# Designing a nanobody against a PPOX class oxidoreductase

The target is a PPOX class F420-dependent oxidoreductase from unclassified Acidobacteriota: MAVKIPQALKKILEDKAYGHVVTFNPAGRPELTMVWMDVDGDELLFNTAEGRRKPDNIRRNPRVIVSVQDRNNPQTYAVFHGKARVTDAGADAHIDKLAKRFLGVEKYPYRQPNEKRVIVRIGVERISGYGWS

The starting nanobody, numbered sequentially along its chain, is: EVQLQESGGGLVQAGGSLRLSCAASGSIFRLYDAGWYRQAPGKQREVVAVINPGGSTNYVDSVKGRFTISRDNAKNTVYLQMNSLKPEDTAVYYCNVFDPDNNRFYEWGKGTLVTVSS

A model of the two together, with the target as the first chain:
Amino acid sequence: MAVKIPQALKKILEDKAYGHVVTFNPAGRPELTMVWMDVDGDELLFNTAEGRRKPDNIRRNPRVIVSVQDRNNPQTYAVFHGKARVTDAGADAHIDKLAKRFLGVEKYPYRQPNEKRVIVRIGVERISGYGWS
Amino acid sequence: EVQLQESGGGLVQAGGSLRLSCAASGSIFRLYDAGWYRQAPGKQREVVAVINPGGSTNYVDSVKGRFTISRDNAKNTVYLQMNSLKPEDTAVYYCNVFDPDNNRFYEWGKGTLVTVSS
């Protein structure tokens, strides 16, 4: 059952938040990787490309865990549990939006030839952590 | 700290060849993708070619058949062999090394200038 993301966490997420994301490989083992986090309403999201580990893992097992830390107060953090889905609508614009937020440039400078960008959207089922409520 | 140093640029006549090199400091180069990018005067930086750790390559159409990207993991070096050069290849060439699964990219270097005269 999806939950709402409190406004305090949306502010943290929109303030250049890096997320540590757990996905599960085919053997069921956790894989922890880092992404530029974003939020849209009550969904978490991040951008990646087809052919990478996270979207492949998510299509097999949609469970994800995301940890974020407040970059202005390291004792404040949140852990999100939920289910992810992969979509391609708006993905090219979204990675440019993140590049502007995180790098200060209008266009994402690390595009590869023929890559297809995708968005991972996460419906949040549980939130834990400290310092934000 | 990882740094990138491009070299091998210069002035060459159309139809000629150049080989660019990019040395990466640090011990993790062989785990990462590598790529060459270029920026012509008044243009945005654009990708030219990429190579993954296993040696699989991809190129933009404008350089296919003329440019070859390669890597030497023992020397932490990525190369761009540029043949049949055209004046429109004139640009500052930059390399980068990155781990897209962890959103890890090195800082850009100063690049190396390639000028192709007609």

All structures and binding outcomes here are computed predictions, with no affinity measurements behind them.

1. What does F98I/D101F/F105Y/Y106D do to CDR3, the nanobody's third binding loop? F98 rests on target Q112, D101 makes a backbone hydrogen bond to target K54, F105 lies against target Y108 and Y110, and Y106 grazes Y110. The modelled interface deteriorates, leaving no reliable pose. Any of the four replacements could be responsible, and the start remains the working design.

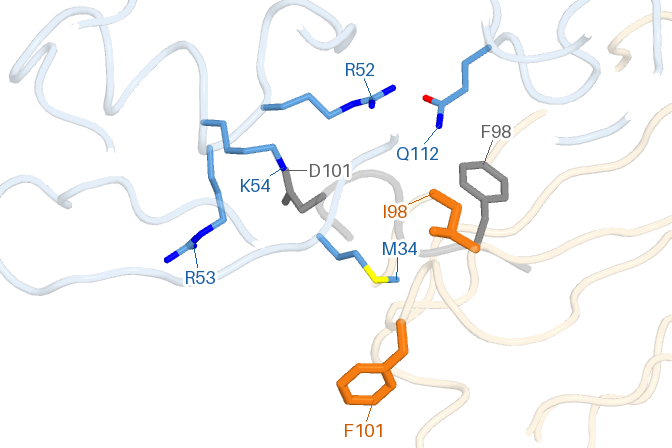
D101F and F98I overlaid on the earlier pose near target R52, R53, K54 and Q112, with old side chains gray, new ones orange and target residues blue. Dashes in these pictures mark polar contacts in a single prediction; the text counts only contacts that most of the models share.

2. How does V50P/N102F fare? V50, in CDR2, touches target Q112 and P113, while N102, in CDR3, touches target T33 and hydrogen-bonds to the M34 backbone. The modelled interface deteriorates, and the binder cannot be placed with confidence. Proline may distort its strand, or the loss of asparagine's polar side chain may matter.

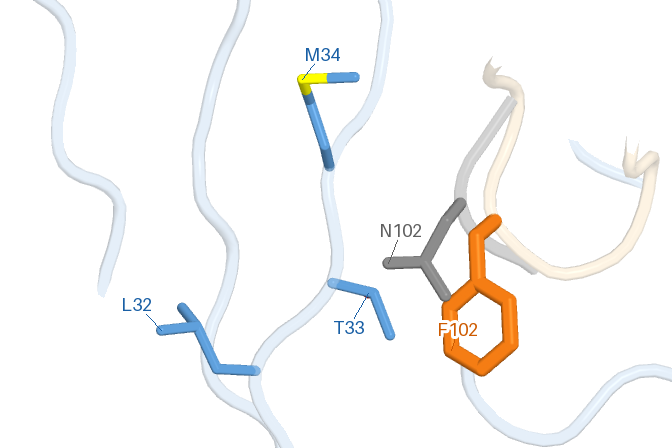
N102F beside target L32, T33 and M34.

3. What happens with two serines in CDR2, V50S/N58S? V50 sits against target Q112 and P113; N58 touches P113 and hydrogen-bonds to its backbone and to target N114. The modelled interface improves, making this the working design. Both serines touch P113, and S50 hydrogen-bonds to Q112, which also trades binder D33 for binder Y37 as a partner. Binder D101 gains a salt bridge with target R53. Small side chains may let this target loop settle more comfortably, despite the loss of N58's bonds.

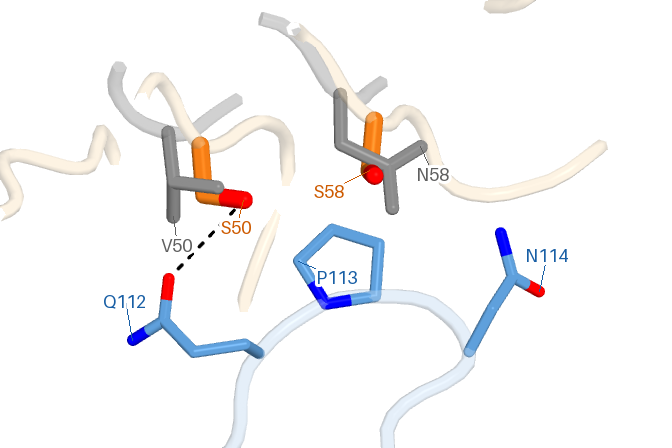
V50S and N58S with target Q112, P113 and N114.

4. What about opposite charges in CDR3, N103E/F105K? N103 leans on target W36, and F105 on target Y108 and Y110. With this pair, the modelled interface deteriorates. E103 pairs backbones with target M34, touches V35 and W36, and hydrogen-bonds to Y108, but K105 only brushes Y110. Lost packing at 105 is the likelier cost.

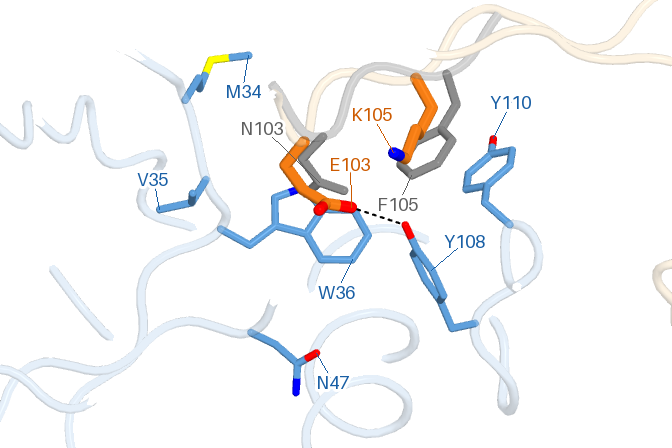
N103E and F105K among target M34, V35, W36, Y108 and Y110.

5. And two glutamates, D101E/N103E? D101 bonds with the backbone of target R53, forms a salt bridge with its side chain and uses its own backbone to reach K54; N103 touches target W36. The modelled interface holds about level, so the working design stays. E103 gains salt bridges with target R52 and R117 and a hydrogen bond to Y108, while E101 loses the R53 bridge. These changes may roughly cancel.

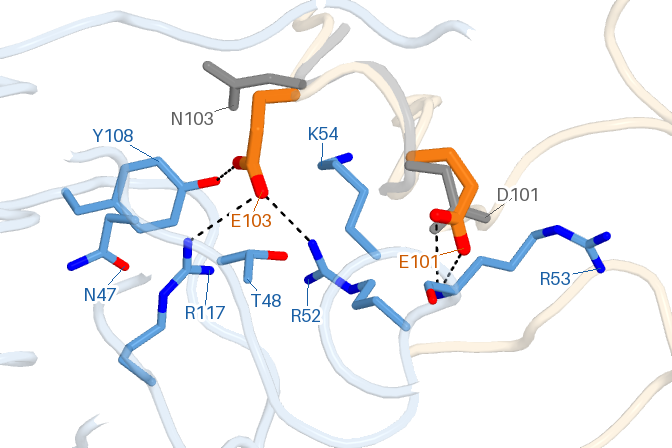
D101E and N103E near target R52, R53, K54, Y108 and R117.

6. Where does S58R/F105L lead? S58 touches target P113, and F105 covers target Y108 and Y110. The modelled interface deteriorates, with no trustworthy pose. Arginine could be too bulky beside P113, though the leucine may also contribute.

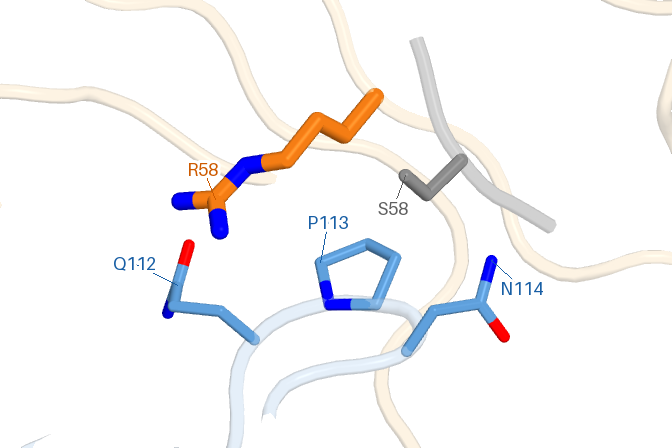
S58R next to target Q112, P113 and N114.

7. What comes of Y59D/F105N? Y59, in CDR2, only skims target P113 and N114, while F105 lies on the two target tyrosines. The modelled interface improves, and both replacements enter the working design. D59 makes a backbone hydrogen bond to N114, and N105 touches target L103. Binder F98 now reaches Y110 and binder N103 pairs backbones with target M34, although D101 loses its salt bridge. CDR3 may be seating better along the target strand, but neither replacement can take sole credit.

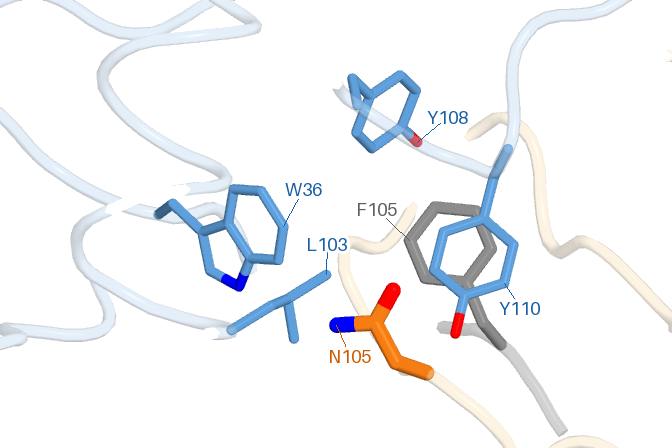
F105N with target W36, L103, Y108 and Y110.

8. How does CDR3 respond to P100E/N103V? P100 touches target R52 and bonds to it through the backbone; N103 hydrogen-bonds to the backbones of target M34 and W36 and touches V35 and W36. The modelled interface deteriorates sharply, and no dependable pose emerges. Proline may have been holding the loop's shape, and valine has no side-chain hydrogen bonds to offer.

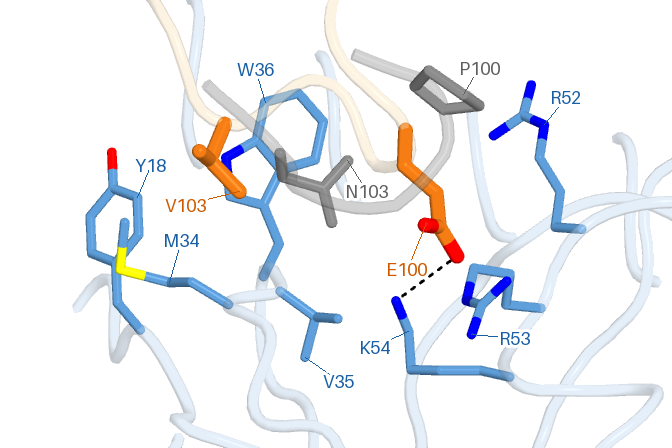
N103V and P100E near target M34, V35, W36 and R52.

9. What is the effect of D101E/N105K? D101 contacts target R53 and K54, and N105 touches target L103. The modelled interface deteriorates badly, and the pose becomes uncertain. Since E101 was tolerated in variant 5 and K105 also featured in variant 4, suspicion falls on the lysine, perhaps a poor match for an already positive surface.

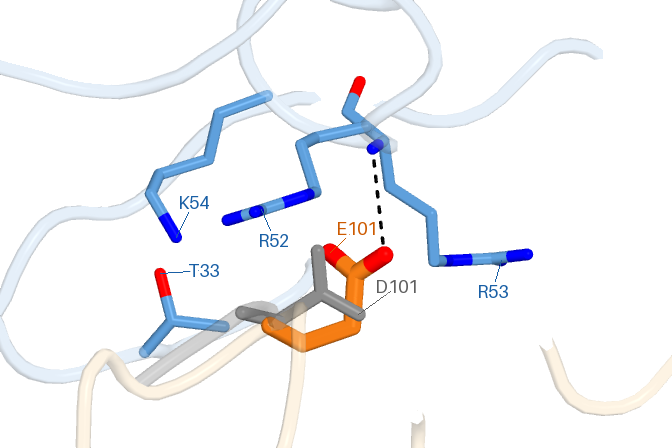
D101E beside target T33, R52, R53 and K54.

10. What of two nonpolar replacements, S58A/N103F? S58 rests on target P113, and N103 runs along target M34 to W36. The result is a steep deterioration of the modelled interface, with no credible placement. Alanine is the milder change, so a phenyl ring crowding the target strand seems the likelier cause.

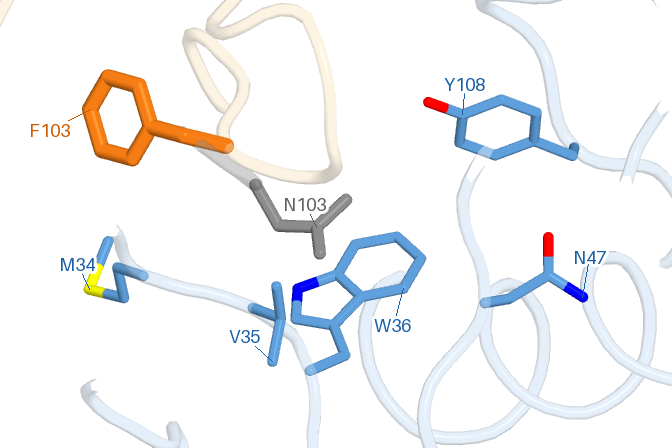
N103F against target M34, V35, W36 and Y108.

11. How does D59L/P100D/N102Y/N103V turn out? The backbones of D59 and P100 bond to target N114 and R52 respectively, while N102 and N103 line the target strand from T33 to W36. The modelled interface deteriorates greatly, and no convincing pose is found. Three consecutive contacts along CDR3 are not all changed, since D101 stays, but its neighbours' replacement may be enough to unseat the loop.

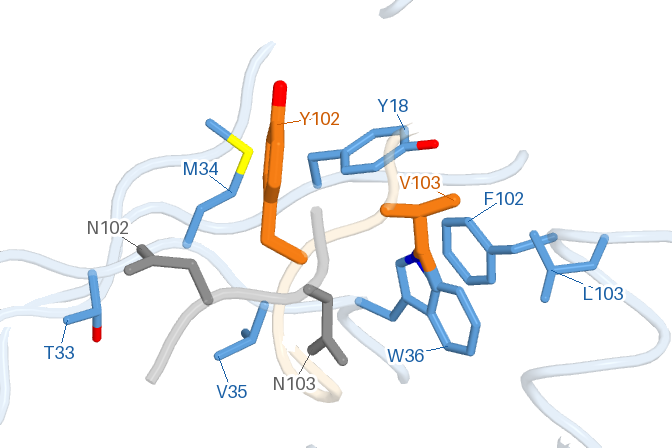
N102Y and N103V near target Y18, T33, M34, V35 and W36.

12. What follows from D59Y/F98R/D101E/N103E? D59 bonds to target N114; F98 touches target R52, Y110 and Q112; D101 holds target R53 and K54; and N103 follows target M34 to W36. The modelled interface improves greatly, and this becomes the working design. R98 lies on Y110 and hydrogen-bonds to its backbone, E101 adds a salt bridge with K54, and E103 keeps the M34 pairing while bonding to target Y108. The restored Y59 makes little contact. The glutamates may offset R98's closeness to positive target R52 and R117, though no replacement is tested alone.

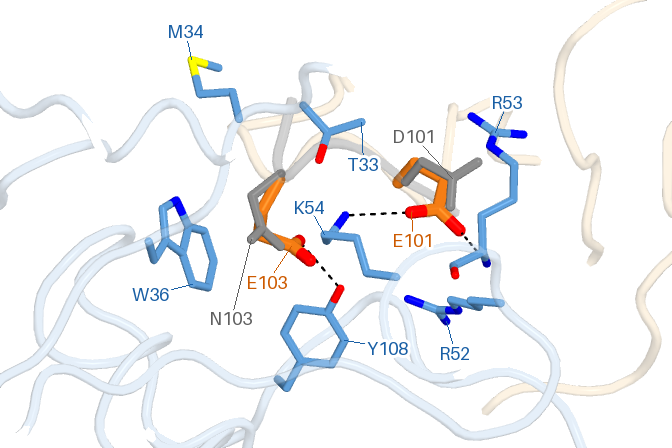
N103E and D101E with target M34, W36, R53, K54 and Y108.

13. What does S50A/P100E bring? S50 touches target Q112, and P100 sits against target R52. Here the modelled interface deteriorates. A50 touches target P113 instead, and E100 gains a salt bridge with R52, but binder R98 loses its bond to the Y110 backbone. A loop loosened by removing proline could cost more than the charge pair returns.

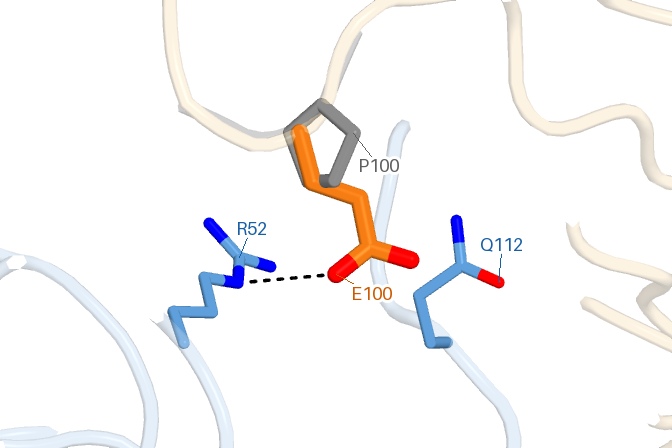
P100E with target R52 and Q112.

14. What happens under R98F/R104S? R98 bonds to target Y110 while sitting near two target arginines, and R104 has only glancing contact with target M34, W36 and Y110. The modelled interface deteriorates severely, leaving the pose unresolved. F98 served in earlier working designs, so either this loop now depends on R98, or R104 has a role its contacts do not reveal.

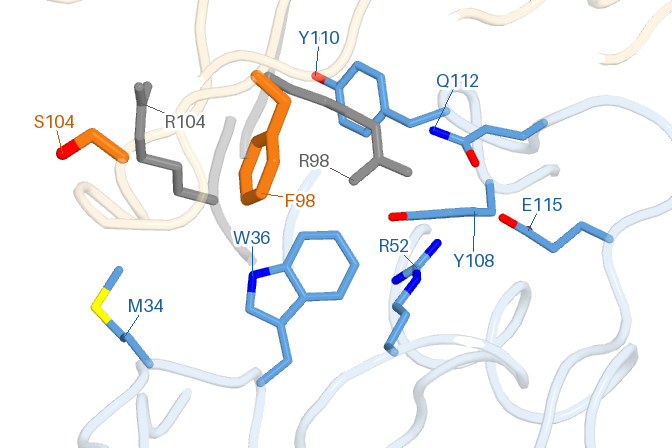
R98F and R104S overlaid on the earlier pose near target M34, W36, R52 and Y110.

15. How about S58N/E101S/N102E/E103S? S58 touches target P113, E101 holds target R53 and K54, N102 bonds to the target M34 backbone, and E103 spans target M34 to W36 and Y108. A large deterioration of the modelled interface follows, without a reliable pose. Serines probably cannot match the glutamates' reach, and glutamate at 102 lacks asparagine's side-chain hydrogen-bond donor.

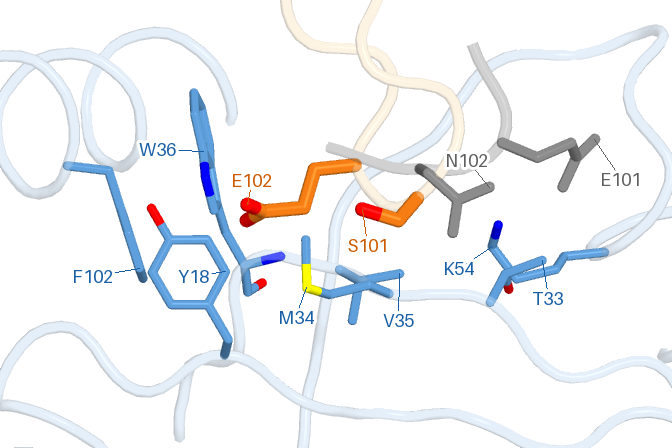
E101S and N102E overlaid on the earlier pose near target T33, M34 and K54.

16. What does N96I/E103A change? N96, at the base of CDR3, touches target Y110, and E103 lies along the target strand and bonds to Y108. The modelled interface deteriorates markedly. I96 still touches Y110, and A103 keeps the M34 pairing and reaches target Y18, but the Y108 bond is gone. Binder D33 and V47 lose contacts with target Q112, and Y37 loses its bond to R111, although S50 gains one to Q112. Nonpolar replacements here may shift the binder as a whole.

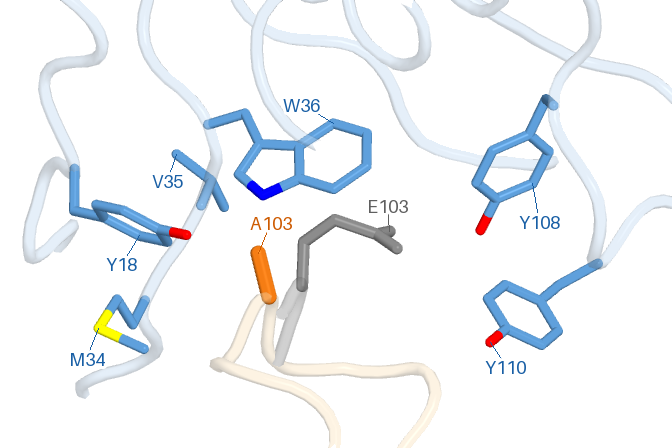
E103A among target Y18, M34, V35, W36 and Y108.

The best design is variant 12, which carries V50S/N58S/F98R/D101E/N103E/F105N and has a confidently modelled interface, far better than the start's: EVQLQESGGGLVQAGGSLRLSCAASGSIFRLYDAGWYRQAPGKQREVVASINPGGSTSYVDSVKGRFTISRDNAKNTVYLQMNSLKPEDTAVYYCNVRDPENERNYEWGKGTLVTVSS

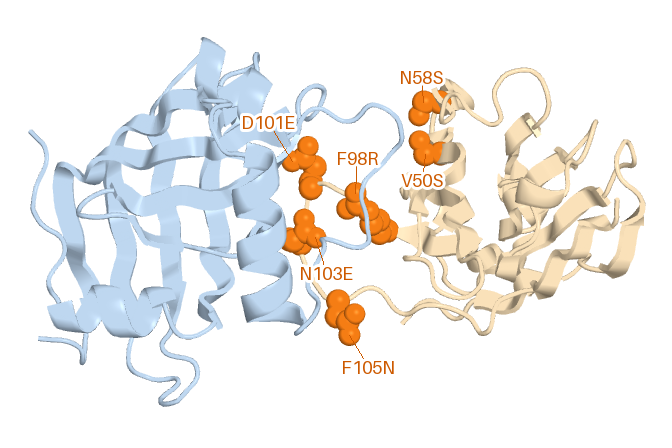
The final complex, with the target pale blue, the binder pale orange and side chains that differ from the start as orange spheres.

The predictions favor a polar CDR3 laid along target T33 to W36, with asparagine at binder 102 and glutamate or asparagine at 103. Beside target R52 to K54, they favor proline at 100 and an acid at 101. Target Y110 is a hub, contacted by binder Y37, N96, R98, N105, Y106 and W108; in the best design, the arginine at 98 bonds to its backbone and the small, polar 105 to the tyrosine as well. Around target Q112 and P113, serines at binder 50 and 58 fare best, supported by D33, V47 and V60.

The predictions disfavor lysine at 105, aromatics at 102, nonpolar residues at 103 and replacing P100, though each was tried only alongside other replacements. An added salt bridge is no guarantee of better predicted binding, and seems to count for less than keeping the loop's backbone contacts.